Biochemist: The target is the chromate resistance protein from Gordonia: MTEAWVMLVYRVPREPSTPRIAIWRKLRRYGAYQLTDGVVLLPASPRTREQLEWVAEDAVSAGGSGEVWEAAPTNPAELERIRTELQEARGAEYAEIVAEAQHVAEHADPAKQLGALRRRFREITRRDHFPTESRETARQALRTLADQVVEAEPARPS

The starting nanobody, numbered sequentially, is: QVQLVETGGGLVQPGGSLRLSCAASGFVFKFKDMGWARQVPGKGLEWVSYISGRGWTLYQDSVKGRFTISRDNAKSTVYLQMNSLKPEDTAVYYCATDNPGSTNVLEFSSWGQGTQVTVSS

This is the structural model for those sequences.
């Protein structure tokens, strides 16, 4: 069965740049794959369709255009390349969390650092459309760090 | 630990050119979105340019056509070629890693120390 994607084709006027950068960062936050300028992909779901429809509306509000299509690459090798690239990008982000978690003793405020790492982890998972073992590795590193922070804390006030 | 080191700033006359470099280490560079921001004297911090891991670029309107951001993944380095410099480009320029979860252009996750660019006759 062919795996379905949602595709946004959009255009935003060259000036002013503010709407264009806002759209770019929103698409990055959703974990969209940029096929070329003005064309991005997400795996098809009700959530991802809605996300791209919102961006299409933003493009229209900025004086441009936006259309959302359901699509799929006809070449299976291209589909695998896109999926692998998205997985590798998320894997690199999870690896950063793991590495930072291992240096907790070097931070002035380990509990604050743990909170920041947990927020980053949640944000990565929300854009991680093709999870791998790297996500569970990062989750476990954060659990281990949380145990270490609790053991090292003095008695809590109040 | 993430390190970003900017070089290439200096004093230049209006209409001149400078090339800034940012050497990066401590992360997987090819997947990281990068950017330049600047601190203008007497004003706040403003974004200048972004470049994605795949090389797609964005520019603030005031620098578009004059500035070019680029990256060399083999050298883990980001560049900013600044041409046709104007006195209003005078600022401390910072290299930064992008925060992909934000629409706020000033929510970079890591910063360099900055390099001074002064455009004056």
């Amino acid at each position: 069965m062919t795996e379905a994607w949602v595709m946004l084709v959009y255009r935003v006027p060259r000036e002013p740049s503010t709407p264009r950068i806002a759209i770019w960062r929103k698409l990055r936050r959703y974990g969209a794959y940029q096929l070329t300028d003005g064309v991005v992909l997400l795996p098809a779901s009700p959530r991802t369709r809605e996300q791209l429809e919102w961006v299409a509306e933003d493009a229209v509000s900025a004086g441009g255009s936006g259309e959302v299509w359901e699509a799929a690459p006809t070449n299976p090798a291209e589909l695998e390349r896109i999926r692998t690239e998205l997985q590798e990008a998320r894997g690199a982000e999870y690896a950063e969390i793991v590495a930072e978690a291992q240096h907790v003793a070097e931070h002035a405020d380990p509990a604050k650092q743990l909170g920041a790492l947990r927020r980053r982890f949640r944000e990565i998972t929300r854009r991680d459309h093709f999870p791998t073992e790297s996500r569970e590795t990062a989750r476990q590193a954060l659990r281990t760090l949380a145990d270490q922070v609790v053991e090292a804390e003095p008695a809590r006030p109040s | 630990q993430v390190q970003l080191v900017e070089t290439g700033g200096g004093l230049v006359q209006p209409g001149g050119s400078l090339r800034l470099s940012c050497a990066a280490s401590g992360f997987v560079f090819k997947f990281k979105d990068m950017g330049w921001a600047r601190q203008v004297p007497g004003k706040g911090l403003e974004w200048v340019s972004y470049i994605s891991g795949r090389g797609w670029t964005l520019y603030q309107d005031s620098v578009k056509g004059r500035f070019t951001i680029s990256r060399d993944n083999a050298k883990s380095t980001v560049y900013l070629q600044m041409n046709s410099l104007k006195p209003e480009d005078t600022a401390v320029y910072y290299c930064a890693t992008d925060n992909p979860g934000s629409t706020n252009v000033l929510e970079f996750s890591s910063w360099g120390q900055g390099t001074q660019v002064t455009v004056s006759s």

Structural biologist: Every structure and outcome here is a computed prediction, not a measurement.

Biochemist: The first round is S52R in CDR2, where the nanobody's Ser52 rests against target Trp24. Is predicted binding better or worse?

Structural biologist: Worse. Arg52 keeps that contact and hydrogen-bonds to target Gln34, but approaches target Arg28, so charge repulsion may be responsible.

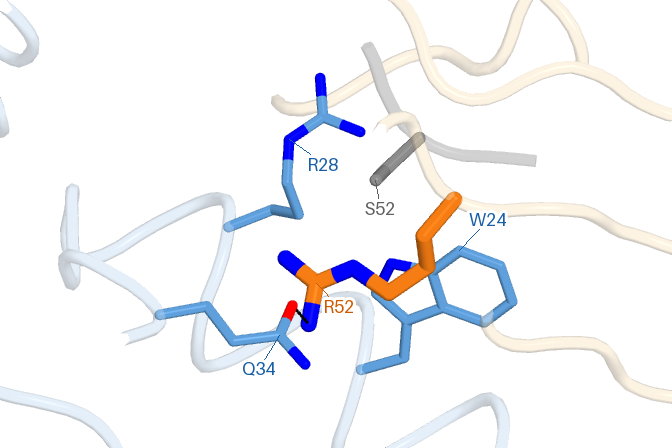
S52R with target Trp24, Arg28 and Gln34; close-ups show old side chains gray, new ones orange and target residues blue. In every panel, a dashed line is a polar contact in that particular model; the discussion ignores those that don't recur across predictions.

Biochemist: Next is V28L/N99W/S102W. Val28 in CDR1 touches target Ala92, while the backbones of CDR3's Asn99 and Ser102 hydrogen-bond to target Arg25. Gain, loss or wash?

Structural biologist: A large predicted loss. The variant cannot be placed reliably on the target. Two tryptophans might crowd the loop, but contacts cannot confirm that.

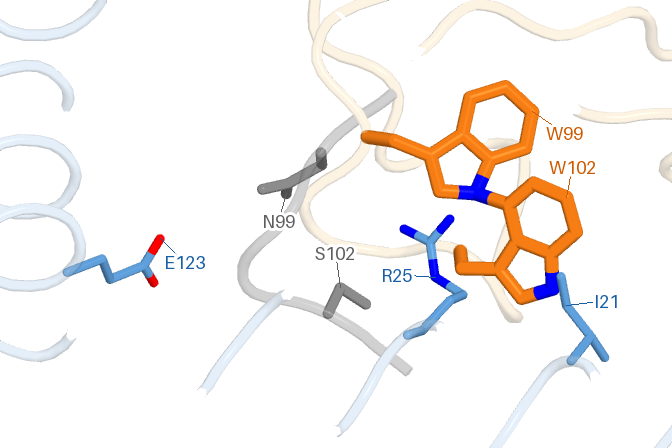
N99W/S102W laid onto the earlier design's pose, with target Ile21, Arg25 and Glu123.

Biochemist: In CDR2, Tyr50 contacts target Ile21 and hydrogen-bonds to Arg25; Trp56 lies against target Trp24 and Gln34. Is Y50I/W56L likely to hurt?

Structural biologist: No, it should help, and it becomes the current lead. Ile50 meets target Ile21 and Trp24, and Leu56 meets Gln34 and Asp37. Smaller hydrophobic side chains may fit more easily, though neither substitution can be credited alone.

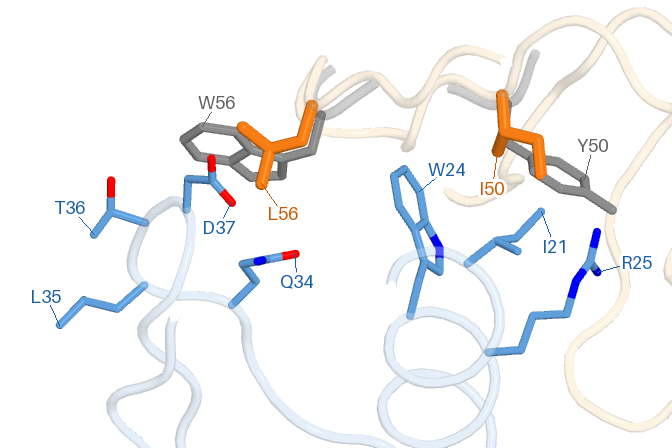
Y50I/W56L with target Ile21, Trp24, Arg25, Gln34 and Asp37.

Biochemist: Pro100 in CDR3 leans on target Arg127. How does P100G compare with the current lead?

Structural biologist: It is predicted to bind worse. Glycine only grazes that arginine, and losing proline's ring probably also loosens the loop.

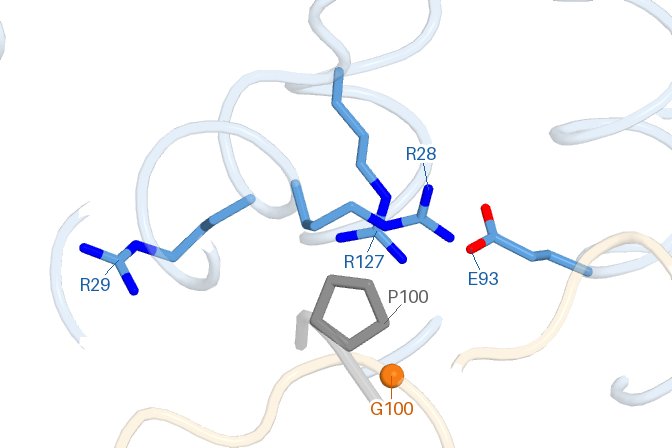
P100G with target Arg28, Arg29 and Arg127.

Biochemist: Now V28W/D33Y/E107Q. Val28 touches target Ala92, CDR1's Asp33 contacts target Trp24 and forms a salt bridge with Arg28, and CDR3's Glu107 brushes target Arg25. Gain or loss?

Structural biologist: A large computed loss. Trp28 still meets target Ala92, and Gln107 has no lasting partner. Tyr33 lies against target Trp24 and Arg28 without the salt bridge, a plausible cause among the three changes.

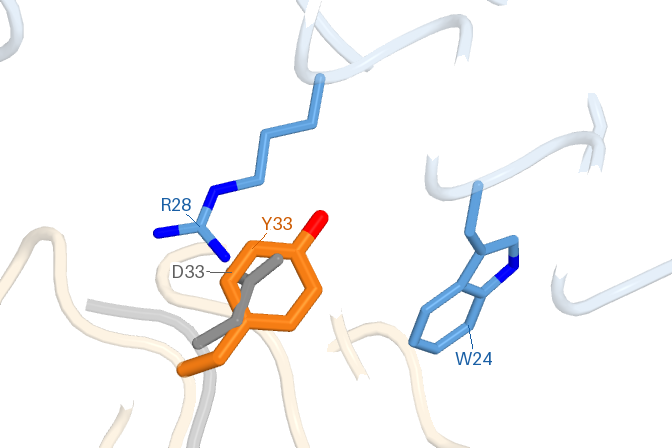
D33Y with target Trp24 and Arg28.

Biochemist: Lys32 in CDR1 forms a salt bridge with target Glu96. Would K32G hurt?

Structural biologist: Yes, it likely does. Glycine makes no steady contact, and other contacts hold, suggesting the charge pair contributes.

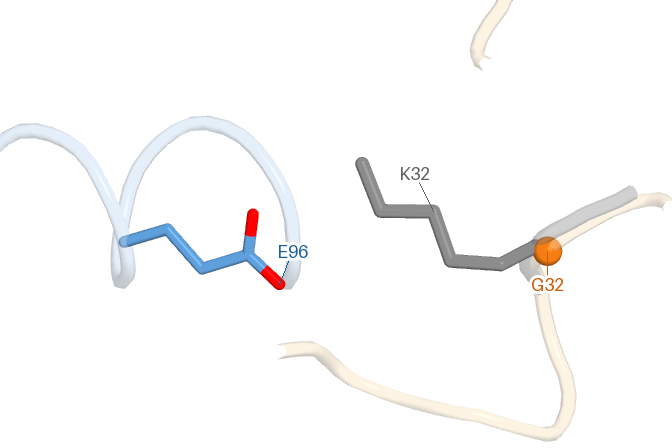
K32G with target Glu96.

Biochemist: Take S52T/R54F/F108S. Ser52 touches target Trp24, and CDR3's Phe108 skims target Arg25. Arg54 in CDR2 hydrogen-bonds to target Tyr33 and pairs with Glu85, close to Arg81. Better or worse?

Structural biologist: Worse, by prediction. Thr52 keeps its contact and Ser108 has none. Phe54 rests on target Tyr33 but supplies neither the hydrogen bond nor the salt bridge, which may explain the decline.

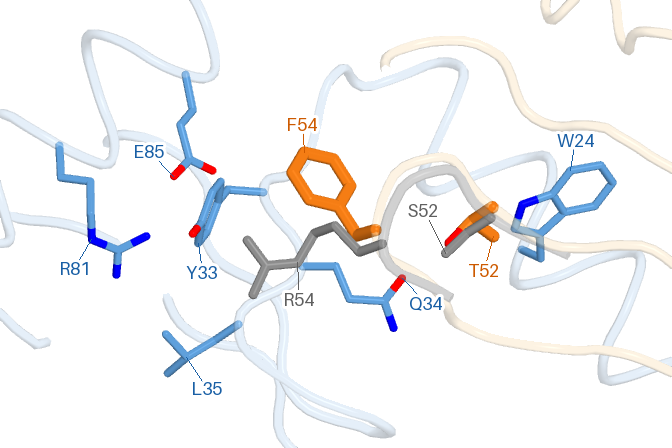
S52T/R54F with target Trp24, Tyr33, Arg81 and Glu85.

Biochemist: V28S/P100W changes the residues touching target Ala92 and Arg127, respectively. Gain, loss or wash?

Structural biologist: A predicted loss. Trp100 reaches both target Arg28 and Arg127, but Ser28 hardly meets Ala92. Either lost hydrophobic contact or lost proline rigidity could outweigh the added surface.

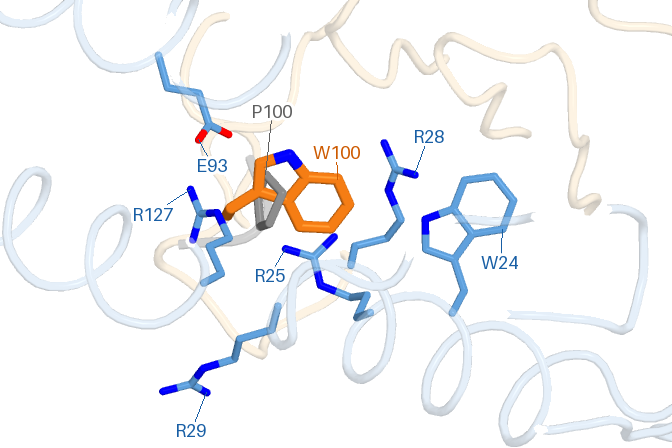
P100W with target Arg28 and Arg127.

Biochemist: In CDR2, Ile51 grazes target Trp24, and Leu56 touches target Gln34 and Asp37. Pro100 sits against target Arg127. Does I51F/L56I/P100F harm the interaction?

Structural biologist: Yes, severely in the prediction. Phe51 makes no stable contact, Ile56 adds target Trp24, and Phe100 trades target Arg127 for Arg28. The nanobody's Val28 and Phe31 both lose target Ala92, so the binder may be shifting.

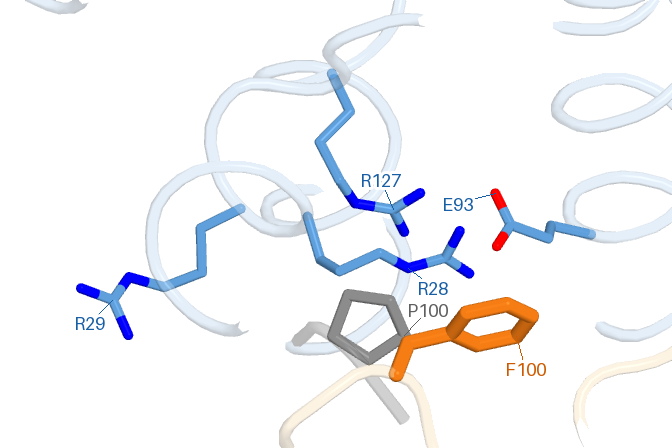
P100F with target Arg28 and Arg127.

Biochemist: Leu58 in CDR2 covers Arg20, Ile21 and Trp24 on a target helix. Does L58F leave binding better or worse?

Structural biologist: Better, as modelled, and this becomes the current lead. Phenylalanine covers the same residues, while the backbones of neighboring Thr57 and Tyr59 gain hydrogen bonds to target Arg20 and Ser17. The broader ring probably seats CDR2 more snugly.

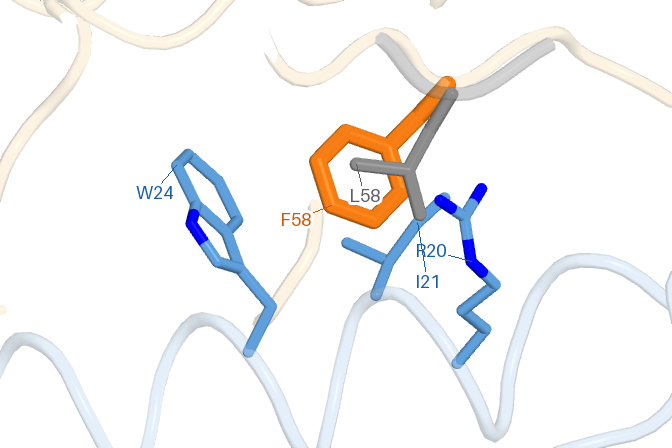
L58F with target Arg20, Ile21 and Trp24.

Biochemist: Next, I50Y/V105P/E107D. Ile50 touches target Trp24. In CDR3, Val105 touches target Ile21 and its backbone hydrogen-bonds to Arg25; Glu107 has no steady partner. Gain, loss or wash?

Structural biologist: A predicted gain, carried forward as the current lead. The restored Tyr50 spans target Ile21, Trp24 and Arg25, hydrogen-bonding to the last. Pro105 keeps target Ile21, and Asp107's backbone bonds to target Arg25. Fuller engagement of that helix may explain it. Tyrosine's return also hints that W56L drove the earlier improvement, though the surroundings now differ.

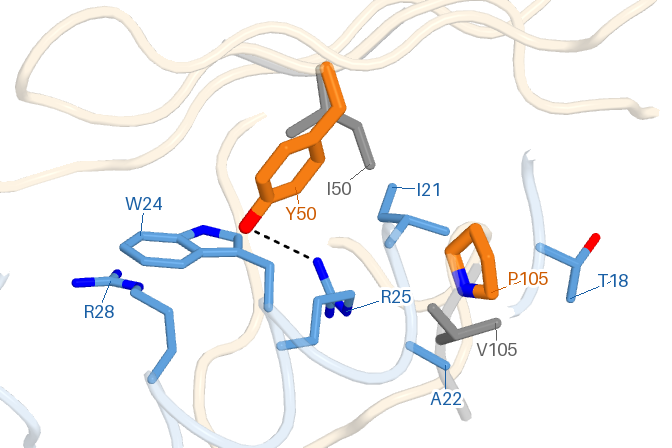
I50Y/V105P with target Ile21, Trp24 and Arg25.

Biochemist: Phe58 covers target Arg20, Ile21 and Trp24, Asn99's backbone bonds to target Arg25, and Pro105 touches target Ile21. Is F58S/N99S/P105V likely to hurt?

Structural biologist: Yes, predicted binding falls sharply. Ser58 retains only target Ile21, Ser99 loses its bond, and Val105 merely brushes target Arg25. Removing the aromatic ring is a likely contributor.

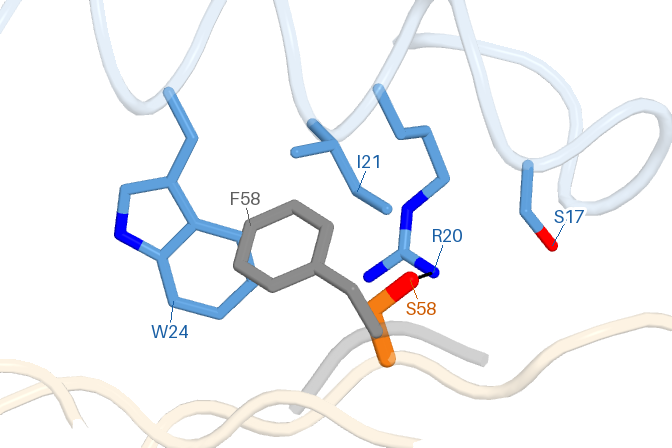
F58S with target Arg20, Ile21 and Trp24.

Biochemist: Consider F27L/D33G/S102Y. Phe27 in CDR1 skims target Glu96, Asp33 bonds to target Trp24 and Arg28, and Ser102's backbone bonds to target Arg25. Better or worse?

Structural biologist: Far worse, as computed. Leu27 stays marginal, Gly33 loses both partners, and Tyr102 only grazes target Arg25, which also loses its bond to the nanobody's Asn99. Stripping partners from two target arginines probably matters.

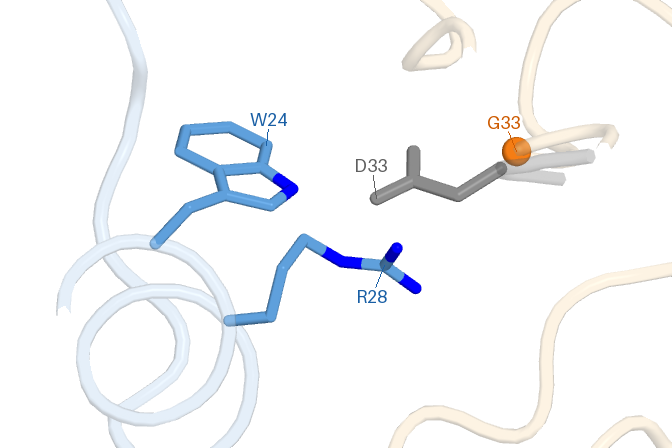
D33G with target Trp24 and Arg28.

Biochemist: Thr103 in CDR3 rests against target Lys26. Is T103S a gain, loss or wash?

Structural biologist: A predicted wash, so the current lead stays. Serine only brushes target Ala22, Arg25 and Arg29, suggesting that threonine's contact adds little.

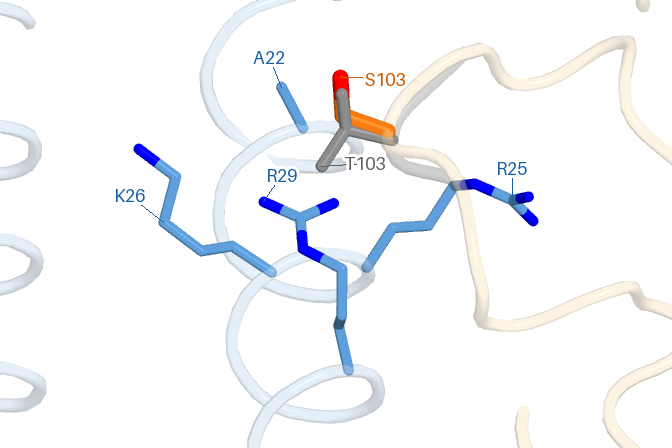
T103S with target Ala22, Arg25, Lys26 and Arg29.

Biochemist: Leu56 now lies against target Trp24 and Asp37. Would L56D damage the interaction?

Structural biologist: Yes, it is expected to hurt greatly. Aspartate just skims target Gln34, and the nanobody's Arg54 loses its bonds to target Tyr33 and Glu85. Replacing hydrophobic contact with a negative charge near target Asp37 probably displaces the loop.

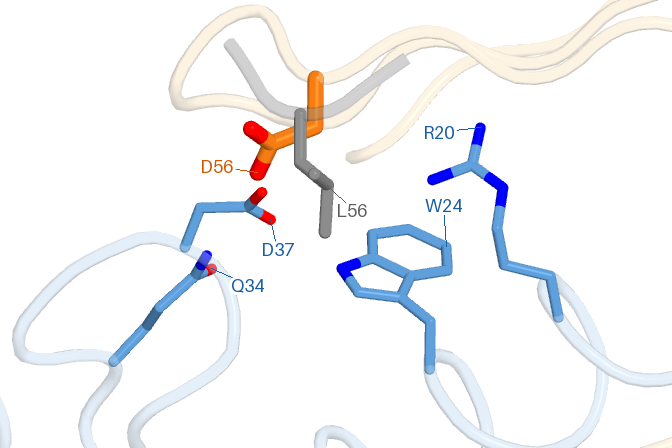
L56D with target Trp24, Gln34 and Asp37.

Biochemist: T103S/P105V changes the residues touching target Lys26 and Ile21, respectively. Better or worse?

Structural biologist: Neither; predicted binding is about equal, and the current lead stays. Ser103 grazes target Arg25 and Val105 keeps Ile21, though the nanobody's Tyr50 loses its hydrogen bond. Proline seems dispensable here, which points toward F58S or N99S in the earlier triple substitution.

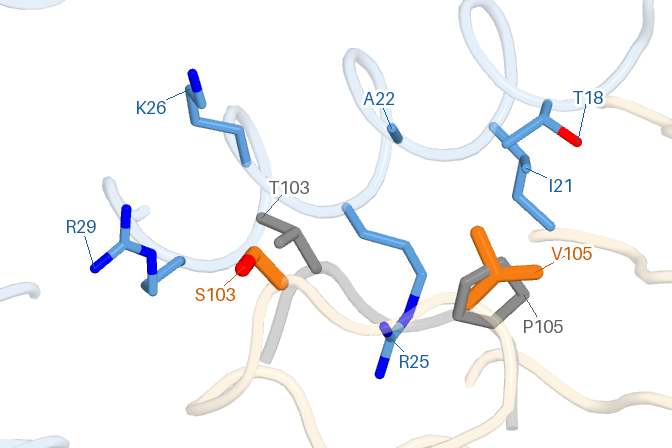
T103S/P105V with target Ile21, Arg25 and Lys26.

Biochemist: Gly101 in CDR3 lightly touches target Arg29, Glu123 and Arg127. Gain or loss for G101S?

Structural biologist: A computed wash, so it is not kept. Serine hydrogen-bonds to target Glu123, but that bond may simply replace one to water.

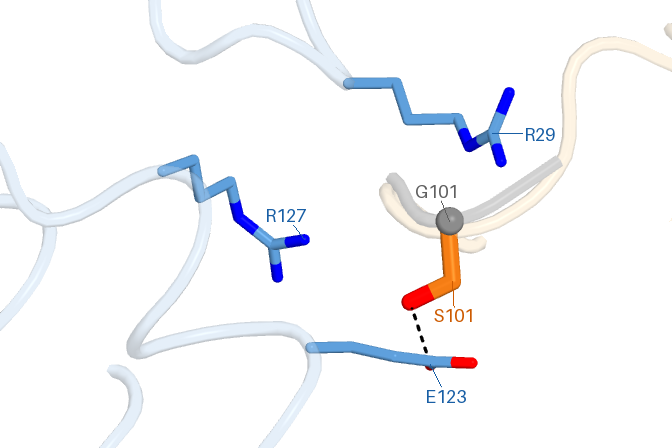
G101S with target Arg29, Glu123 and Arg127.

Biochemist: Asp33 bonds to target Trp24 and Arg28; Arg54 to target Tyr33, Glu85 and the Gln34 backbone. Gly101 grazes target Glu123. Does D33N/R54Y/G101R hurt?

Structural biologist: Yes, heavily in the prediction. Asn33 only rests on target Trp24, and Tyr54 on Gln34. Arg101 forms a salt bridge with target Glu123, but apparently cannot offset two lost bridges and several lost CDR3 contacts.

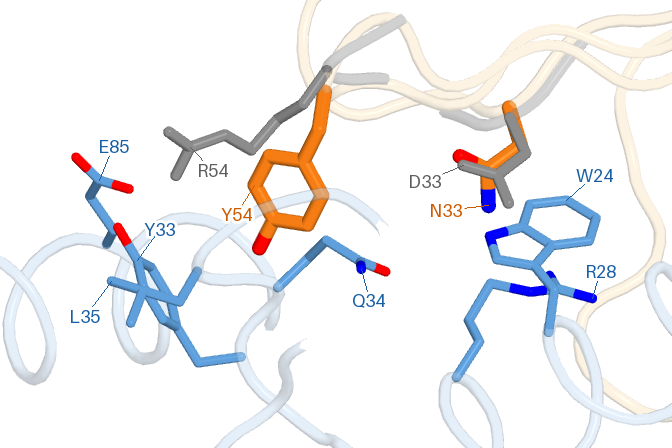
D33N/R54Y with target Trp24, Arg28, Tyr33, Gln34 and Glu85.

Biochemist: Which design comes out best overall?

Structural biologist: The one carrying W56L/L58F/V105P/E107D, with Tyr50 restored. It has a confidently modelled interface and is predicted to bind far better than the start: QVQLVETGGGLVQPGGSLRLSCAASGFVFKFKDMGWARQVPGKGLEWVSYISGRGLTFYQDSVKGRFTISRDNAKSTVYLQMNSLKPEDTAVYYCATDNPGSTNPLDFSSWGQGTQVTVSS

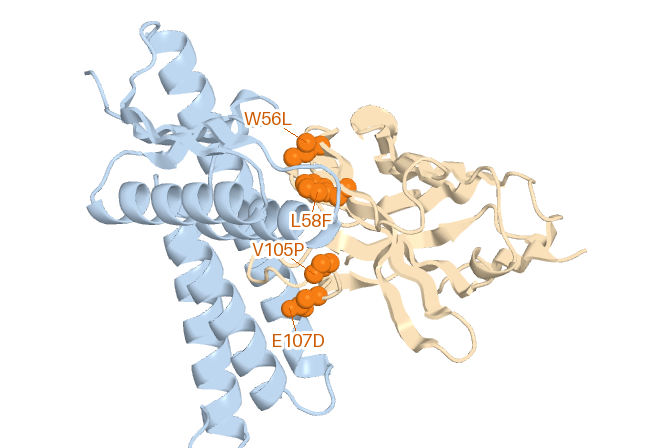
The final complex, with the target pale blue, the binder pale orange and side chains that differ from the start as orange spheres.

Biochemist: What does this target want from a binder?

Structural biologist: The predictions favor hydrophobic cover for the target helix bearing Arg20, Ile21 and Trp24, supplied by the nanobody's Phe58, Tyr50 and Leu56. They also favor complementary charges: binder Asp33 with target Arg28, Lys32 with target Glu96, and Arg54 with target Glu85. Only the Lys32 pair is tested alone.

In CDR3, they favor keeping Pro100 against target Arg127 and preserving the backbone hydrogen bonds to target Arg25. Binder positions 101, 103 and 105 tolerate the modest changes tried, without benefit.

They disfavor arginine at binder position 52, aspartate at 56, and glycine at 32 or 100. Bulky aromatics at 99, 100 or 102 appear only in multiple substitutions, but every such variant is predicted to bind worse.